A mostly helical surface that mixes exposed hydrophobic side chains with charged ones poses a double problem: a binder must cover the greasy parts without burying charges that have no partner. Here that surface belonged to an ArnR1-like winged helix-turn-helix domain-containing protein from Thermoprotei, and the binder was a nanobody. Nothing was tested at the bench; structures and binding outcomes alike were computed.

Target sequence, possibly one domain of the protein: MKKRSRARIVYDILNHLAFRGSTTITGVSYIARMPYDRAEELVMDLEKRGLVRITKTESGRIVSITDKGLKALEDLEKAIKILEKLGLDTT

Starting nanobody: QVQLQESGGGSVQAGGSLKLSCAASGRTSSILRMGWFRQAPGQDREFVATIFRSGIANYADSVKGRFTISRDNAKNTGYLQMNSLKPEDTAVYYCAALARRPGSGFDLVAYWGQGTQVTVSS

Predicted complex (target, then binder):
């Protein structure tokens, strides 16, 4: 089975957050198709880079996109369109 | 803080076209990205298309080549041109806007319209 690139996984997470709203770390694990512990590591890395924010609520930890994350998403969409025009793999 | 109103829905035969509009009001300068989603009976809400303020757009595979999203930043209005419509496109279409939350934070929030029905008969 072909794996998605890390860039594609990050894109999918940010794109989901941009309009579907915040999600849990469990929700990220479904989007990224990875175990909870790996999804947690990825989310913490994204927060360290300023792309998402983790907020603790009564129902658990909620992940939401930041302004910097939205800018990264826009840059990723531009890159994907360039790759598609060149006939390159965008997965 | 942001209100969205869809219009332009209706009934059309397969192969036809419709153009949806989404007028935004309120704190429209805070809108960074607009989008269209759809929901058929018994299905989850499905991504259709999005567009950034810059004009960069993205589409679901099922509509790529048939639908075109656009926006007029001066009028605070988004559009979805739907061509070559199929019965499978029948759904309630929702406009969405991603905007900065007012107040002290960096938070983003999505606003949704009430939806407009699109029906494509074979």
């Amino acid at each position: 089975m072909k794996k998605r690139s890390r860039a594609r996984i990050v894109y999918d997470i940010l794109n989901h957050l941009a309009f579907r709203g915040s999600t849990t770390i469990t929700g990220v694990s479904y989007i990224a198709r990875m175990p909870y512990d790996r999804a947690e590591e990825l989310v913490m890395d994204l927060e360290k880079r300023g792309l998402v924010r983790i907020t603790k609520t009564e129902s658990g930890r909620i992940v939401s996109i930041t302004d910097k994350g939205l800018k990264a998403l826009e840059d990723l969409e531009k890159a994907i369109k360039i790759l598609e025009k060149l006939g390159l793999d965008t997965t | 803080q942001v209100q969205l109103q869809e219009s332009g829905g209706g009934s059309v035969q397969a192969g036809g076209s419709l153009k949806l509009s989404c007028a935004a009001s309120g704190r429209t300068s805070s809108i960074l990205r607009m989008g269209w989603f759809r929901q058929a009976p018994g299905q989850d809400r499905e991504f259709v298309a999005t567009i950034f303020r810059s004009g960069i757009a993205n589409y679901a595979d099922s509509v790529k080549g048939r639908f075109t999203i656009s926006r007029d930043n001066a009028k605070n209005t988004g559009y979805l041109q739907m061509n070559s419509l199929k019965p499978e496109d029948t759904a309630v279409y929702y406009c969405a806007a991603l905007a900065r939350r007012p107040g002290s934070g960096f938070d983003l929030v999505a606003y949704w319209g009430q939806g407009t029905q699109v029906t494509v008969s074979s």

Numbering ran sequentially along each chain, not by an antibody scheme. At the start, binder Arg33, Phe37, Thr50, Ala96 and Leu98 surrounded target Phe19, while binder Leu32, Phe52, Leu98 and Leu108 covered target Leu70. Each mutant was built on and compared with the best design so far, called the parent sequence.

The first mutant, p.Asn58Ile, was predicted to weaken binding. Asn58 in the binder's CDR2 had hydrogen-bonded to target Tyr11, which an isoleucine side chain cannot do, and the model found no reliable placement for the mutant. The parent sequence stayed.

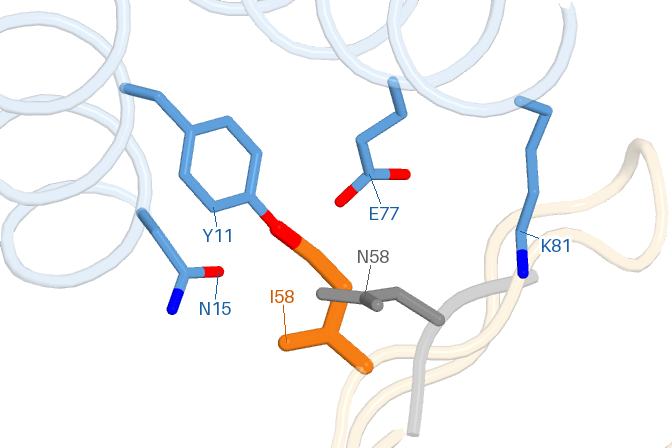
The p.Asn58Ile site, with the old side chain in gray, the new one in orange, and target Tyr11, Asn15, Glu77 and Lys81 in blue. The close-ups each come from a single predicted structure, whose polar contacts are dashed; the text counts only contacts that most of the models share.

The combination p.Arg33Tyr + p.Ala57Thr + p.Leu98Val was expected to help. In CDR1, Tyr33 gave up arginine's salt bridge to target Glu77, kept the Asn15 hydrogen bond and Phe19 contact, and added packing against Ala18, Leu70 and Leu73. Its ring plausibly suited this hydrophobic patch better. The backbone of CDR2 Thr57 hydrogen-bonded to target Lys81, which alanine had only grazed, while CDR3 Val98 kept target Ala18 and Phe19 but left Leu70. Elsewhere, binder Asp107 gained a salt bridge to target Arg53, and binder Trp112 reached Phe19. No mutation could be credited alone; all three entered the parent sequence.

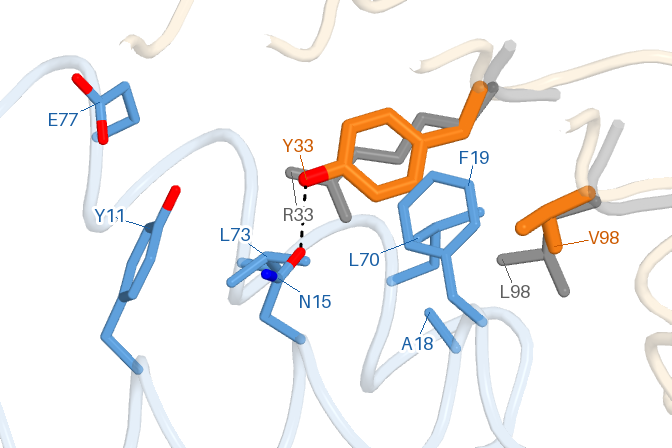
The p.Arg33Tyr + p.Leu98Val sites with target Asn15, Ala18, Phe19, Leu70, Leu73 and Glu77.

With p.Ala110Pro, the nanobody was more likely to bind, by the model. This CDR3 position already lay against target Phe19, and proline extended the contact to Gly21. The ring may also have stiffened the binder's loop in a useful shape. The mutation was carried forward.

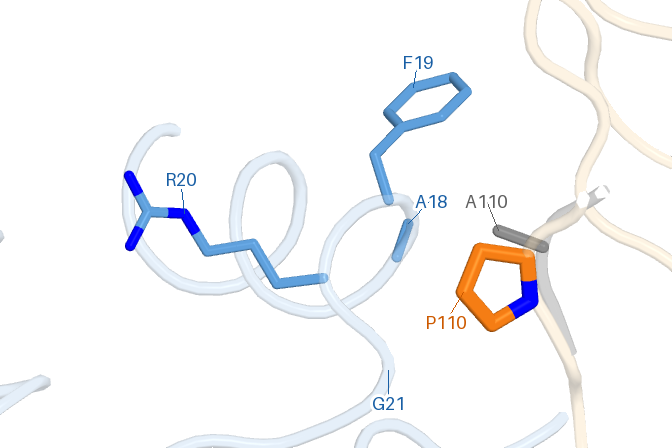
The p.Ala110Pro site beside target Ala18, Phe19, Arg20 and Gly21.

The mutant p.Ala96Gly + p.Val98Leu + p.Asp107Thr was expected to be a much weaker binder. Within CDR3, Gly96 lost alanine's contact with target Phe19, Leu98 traded Phe19 for Leu70, and Thr107 lost the salt bridge to target Arg53. Binder Tyr33 also lost its bond to target Asn15, and binder Ile56 its packing against target Glu77. Uncovering Phe19 probably contributed, and the mutant was dropped.

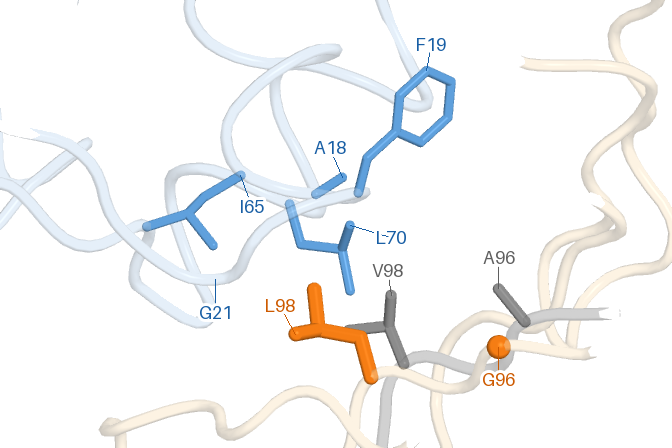
The p.Ala96Gly + p.Val98Leu sites with target Ala18, Phe19 and Leu70.

Binding was predicted to weaken sharply with p.Val98Leu + p.Phe106Tyr + p.Leu108Ser, which was set aside. Binder Leu108 had rested on target Thr66, Asp67 and Leu70, whereas binder Phe106 had only brushed the surface. A small polar serine may have removed useful packing, but the mutant's position was too uncertain to tell.

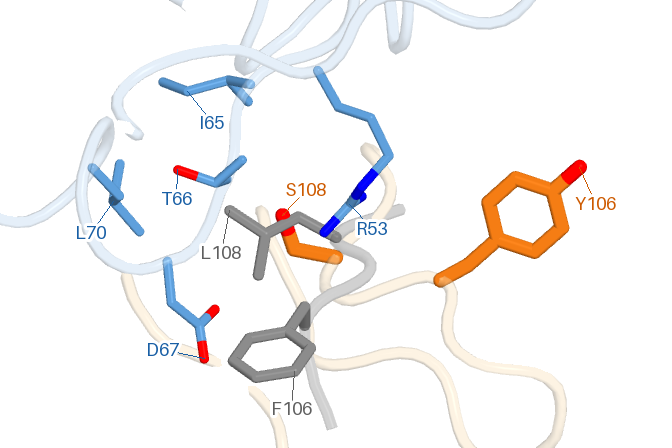
The p.Phe106Tyr + p.Leu108Ser sites, laid onto the parent's pose, with target Arg53, Thr66, Asp67 and Leu70.

Next, p.Tyr33Arg + p.Gly35Leu + p.Arg100Thr was expected to hurt badly and was not kept. It removed the binder's ring from the hydrophobic patch, added CDR1 bulk close to target Phe19, and took away the CDR3 charge paired with target Asp67. No dependable complex emerged. Since the starting design had accommodated Arg33, that reversion seemed an incomplete explanation.

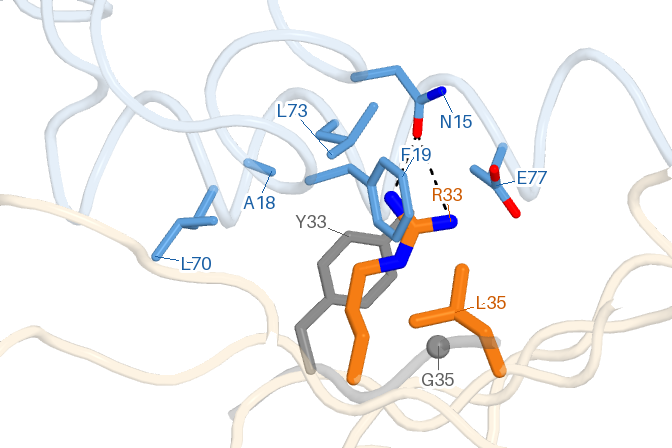
The p.Tyr33Arg + p.Gly35Leu sites with target Asn15, Phe19, Leu70 and Leu73.

The mutation p.Phe106Pro left predicted binding about the same. Both residues only skimmed target Arg53, Thr66 and Asp67, suggesting that this CDR3 side chain contributed little. Binder Asp107 gained packing against Arg53 without evident benefit, and the parent sequence kept Phe106.

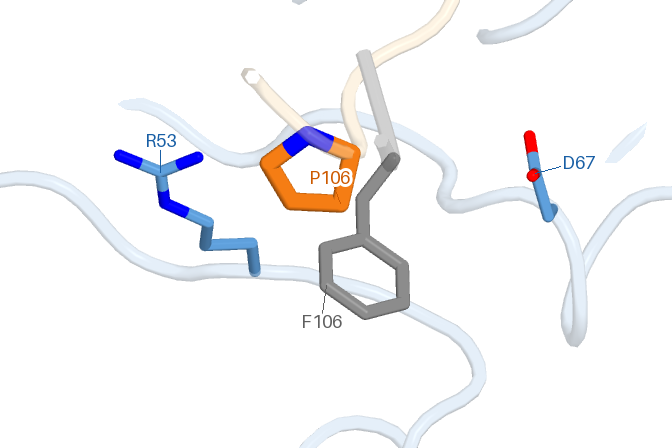
The p.Phe106Pro site near target Arg53 and Asp67.

By the model, p.Ser54Leu made the nanobody far less likely to bind. Ser54 in CDR2 had hydrogen-bonded to target Glu74, and the mutant could not be placed with confidence. Putting a bulky hydrocarbon where a hydroxyl had met a carboxylate was the likely cost, so serine stayed.

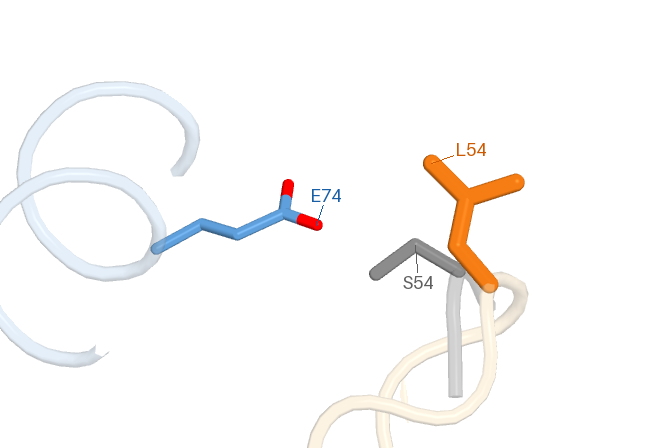
The p.Ser54Leu site, laid onto the parent's pose, with target Glu74.

A much weaker binder was expected from p.Leu32Ile + p.Tyr33His + p.Ile56Asp, and it was discarded. Binder Ile56 had lain along target Glu74, Glu77 and Lys78, where aspartate risked repulsion from the glutamates. The CDR1 mutations also reshaped side chains that had covered target Leu70. Without a settled pose, the causes could not be separated.

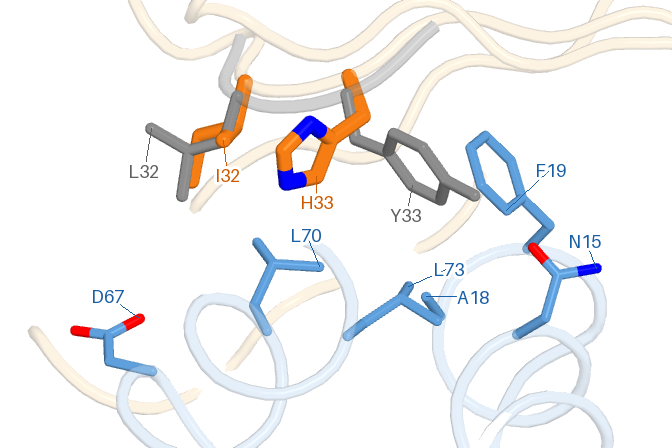
The p.Leu32Ile + p.Tyr33His sites with target Asn15, Phe19, Leu70 and Leu73.

The set p.Tyr33Arg + p.Gly35Ser + p.Leu108Phe was predicted to weaken binding greatly, leaving the parent sequence unchanged. It sacrificed the binder's Tyr33 ring, introduced a polar group near target Phe19, and enlarged the residue facing target Thr66, Asp67 and Leu70. Lost packing or crowding was plausible, though the model gave no trustworthy arrangement to inspect.

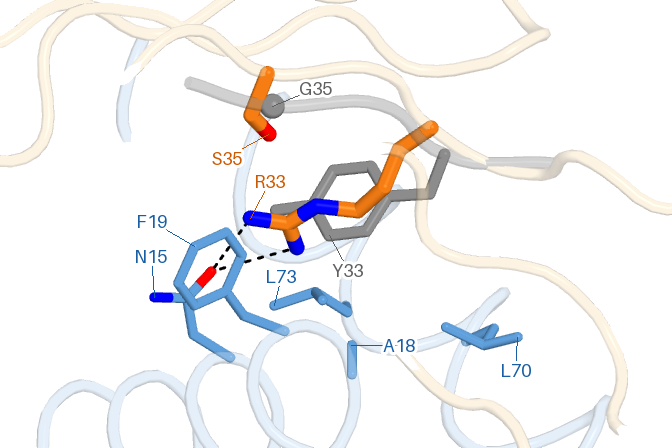
The p.Tyr33Arg + p.Gly35Ser sites with target Asn15, Ala18, Phe19 and Leu70.

The mutant p.Val98Leu + p.Asp107Ser + p.Pro110Ala was far less likely to bind, by the model, and was dropped. It undid two adopted CDR3 mutations beside target Phe19 and removed the charge paired with target Arg53. These changes may have compounded, but the new contacts could not be assigned reliably.

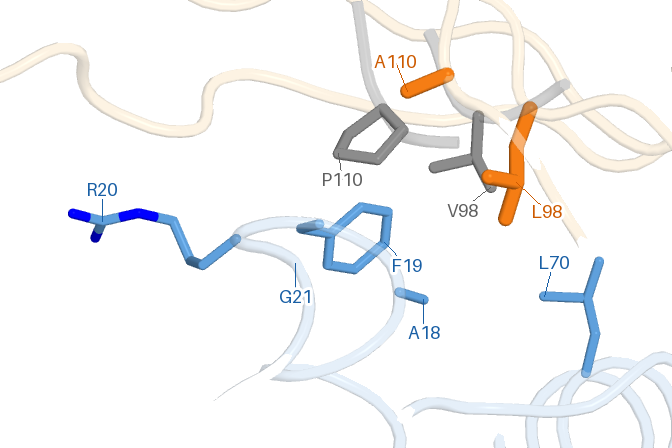
The p.Val98Leu + p.Pro110Ala sites with target Ala18, Phe19, Gly21 and Leu70.

In CDR1, p.Leu32Pro was predicted to strengthen binding. Proline touched target Leu70 as leucine had, so the contacts did not explain the gain; a less flexible loop was one possibility. Pro32 joined the parent sequence.

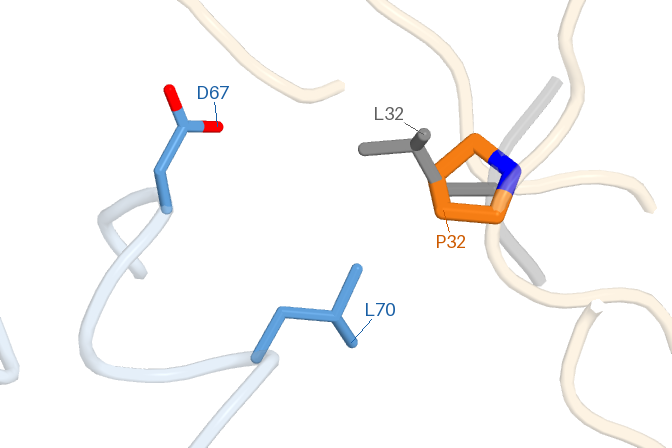
The p.Leu32Pro site near target Asp67 and Leu70.

Together, p.Asn58Leu + p.Ala96Ile + p.Pro110Trp were expected to hurt severely and were not retained. Leucine could not replace the binder's hydrogen bond to target Tyr11, and the much larger CDR3 residues may have crowded target Phe19. The model did not settle on a binding geometry.

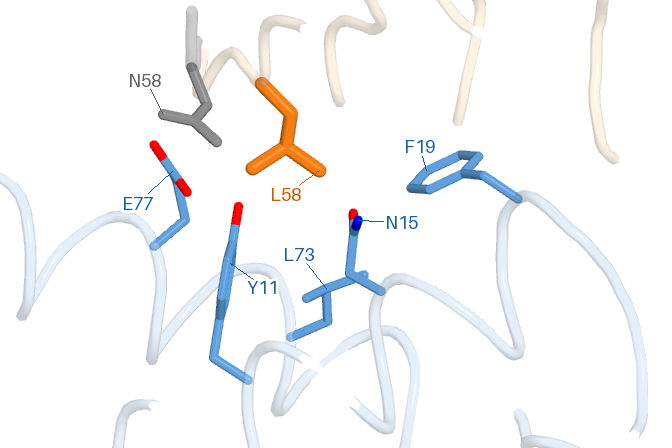
The p.Asn58Leu site with target Tyr11, Asn15 and Glu77.

Predicted binding also weakened steeply with p.Val98Lys + p.Arg100Ile + p.Pro110Gln, so the parent sequence stood. Charged and polar side chains replaced the binder's nonpolar ones beside target Phe19, while a hydrocarbon replaced the salt-bridge partner of target Asp67. The chemistry looked mismatched in both places, although no credible pose was available to confirm it.

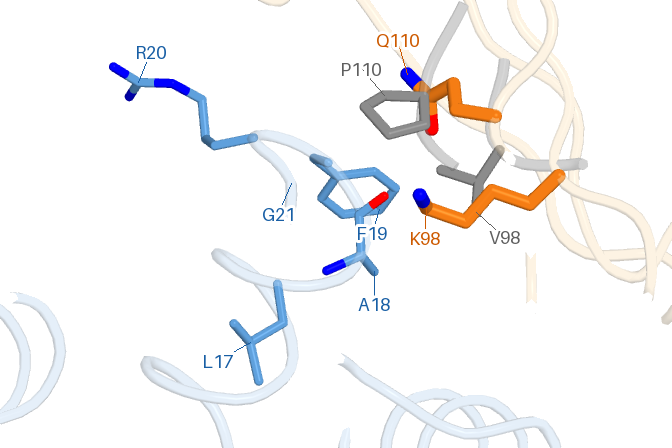
The p.Val98Lys + p.Pro110Gln sites with target Ala18, Phe19 and Gly21.

The mutant p.Ile56Val + p.Thr57Asn + p.Phe106Tyr was expected to be a stronger binder. In CDR2, Val56 kept contact with target Glu77 and Lys78 and also met Glu74, while Asn57 added a side-chain hydrogen bond to the existing backbone bond with target Lys81. Binder Tyr106 only grazed target Arg53, against which phenylalanine had by then been packing. Elsewhere, binder Leu108 reached target Ile65, and framework Trp112 packed against target Phe19 and hydrogen-bonded to its backbone. The added polar bonds may have helped, but no mutation was isolated. This became the parent sequence.

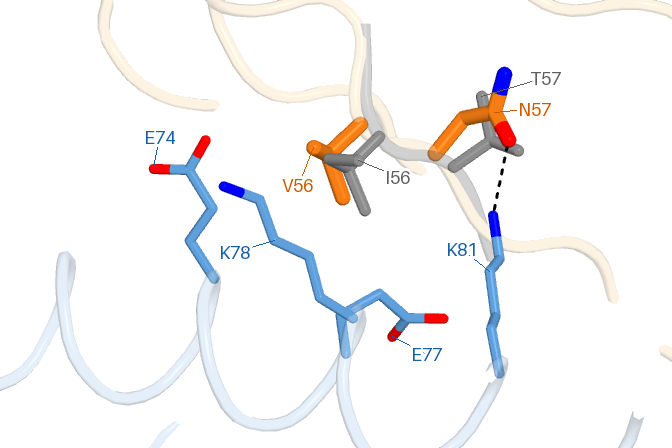
The p.Ile56Val + p.Thr57Asn sites with target Glu74, Glu77, Lys78 and Lys81.

No appreciable change in binding was predicted for p.Ser54Thr. Threonine preserved the hydrogen bond to target Glu74 and added packing there. Set beside the leucine result, this suggested that the hydroxyl was what mattered. The parent sequence retained serine.

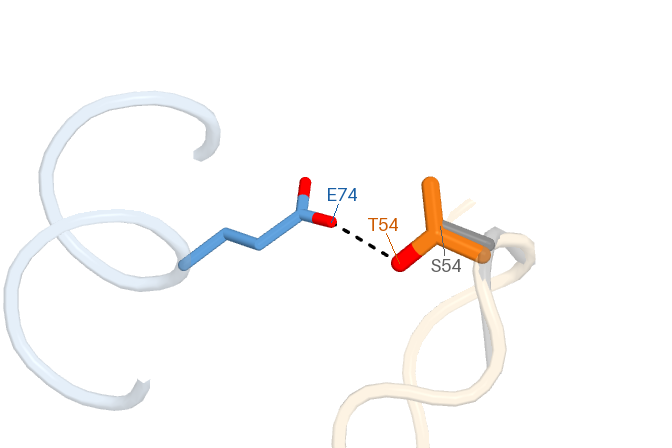
The p.Ser54Thr site beside target Glu74.

With p.Tyr33Ser + p.Phe52Tyr + p.Arg100Tyr, the nanobody was less likely to bind, by the model. Binder Ser33 scarcely reached target Phe19 and Leu70 and lost the Asn15 bond. Binder Tyr52 traded target Leu73 for Glu77, and binder Tyr100 replaced the salt bridge to target Asp67 with a hydrogen bond and packing. New backbone bonds from CDR3 to target Ile65 and Asp67 apparently did not compensate, as binder Ala96 also left Phe19 and Trp112 lost its hydrogen bond. The mutant was set aside.

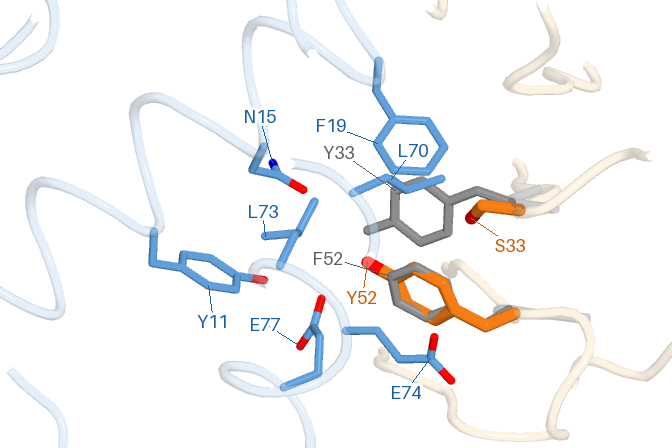
The p.Tyr33Ser + p.Phe52Tyr sites with target Asn15, Phe19, Leu70, Leu73, Glu74 and Glu77.

On its own, p.Arg100Gly was expected to hurt. Glycine made no lasting contact where arginine had paired with target Asp67. Binder Tyr106 and Leu108 gained backbone bonds to target Asp67 and Ile65, but binder Asn57, Asn58 and Trp112 each lost a hydrogen bond. The salt bridge may therefore have helped position the wider interface, and Arg100 stayed.

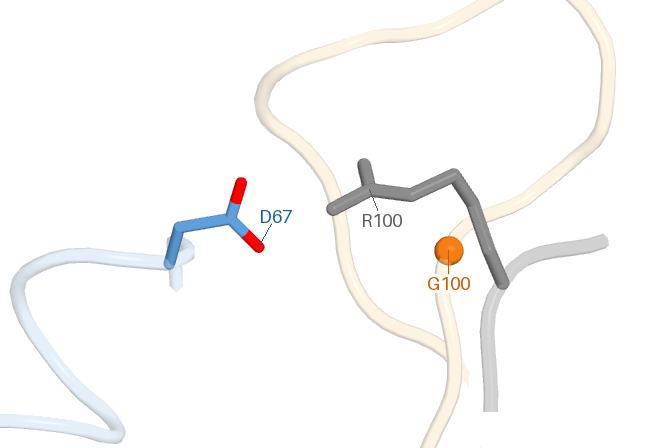
The p.Arg100Gly site near target Asp67.

The combination p.Val98Leu + p.Leu108Lys + p.Pro110Leu was predicted to weaken binding greatly and was dropped. Binder Leu98 left target Ala18 and Phe19 for Leu70, and binder Leu110 lost target Gly21. Binder Lys108 gained a salt bridge to target Asp67 but gave up Ile65 and Leu70. Although framework Phe47 now touched Phe19, the hydrogen bonds to target Asn15 and Tyr11 disappeared. The new charge pair seemed unable to offset the disturbed packing.

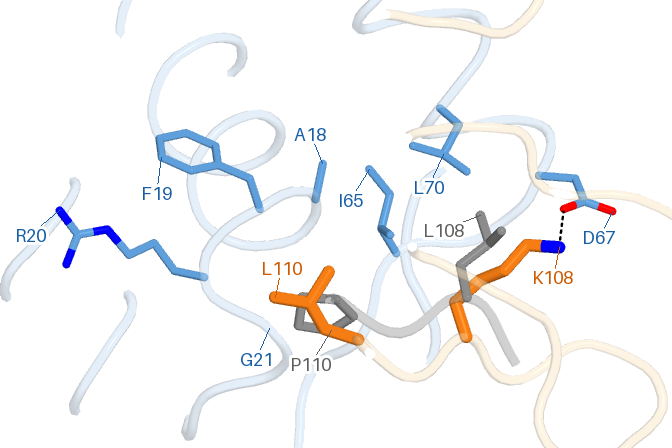
The p.Leu108Lys + p.Pro110Leu sites with target Phe19, Gly21, Ile65, Asp67 and Leu70.

The best design overall carried p.Leu32Pro + p.Arg33Tyr + p.Ile56Val + p.Ala57Asn + p.Leu98Val + p.Phe106Tyr + p.Ala110Pro. It was expected to be a much stronger binder than the starting nanobody, and its interface was modelled with confidence.

Final sequence: QVQLQESGGGSVQAGGSLKLSCAASGRTSSIPYMGWFRQAPGQDREFVATIFRSGVNNYADSVKGRFTISRDNAKNTGYLQMNSLKPEDTAVYYCAAVARRPGSGYDLVPYWGQGTQVTVSS

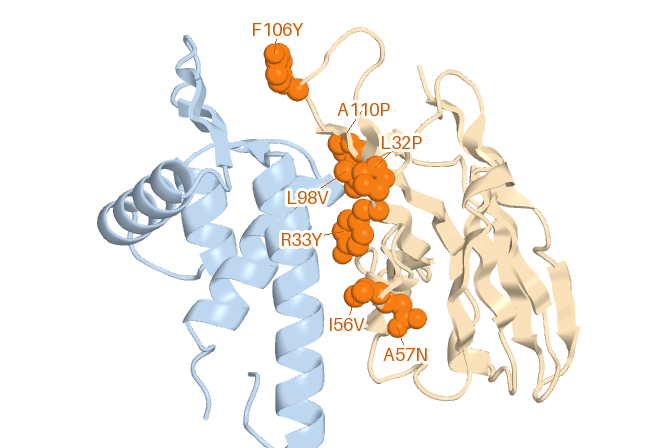
The whole final complex, with the target in pale blue, the binder in pale orange, and side chains that differ from the start as orange spheres.

The predictions favored a close, largely nonpolar fit over target Ala18, Phe19, Leu70 and Leu73. Binder Tyr33 spanned that patch while hydrogen-bonding to target Asn15. Compact Ala96, Val98 and Pro110 joined the binder's Phe37, Thr50 and Trp112 around Phe19, and its Pro32, Phe52 and Leu108 covered Leu70. Of the adopted mutations, only the prolines were individually predicted to help; the rest came in groups.

Around that patch, the model favored matched polar partners: a small hydroxyl at binder position 54 for target Glu74, asparagines at 57 and 58 for target Lys81 and Tyr11, and arginine at 100 for target Asp67. Position 56 suited a branched hydrocarbon, while 106 was tolerant. The predictions argued against hydrocarbons at 54 or 58 and against removing the charge at 100. Less certainly, because the evidence came from combined mutations, they also disfavored replacing Tyr33, Asp107 or Leu108, placing an acid at 56, returning to leucine at 98, and adding bulk or charge to the small side chains around target Phe19.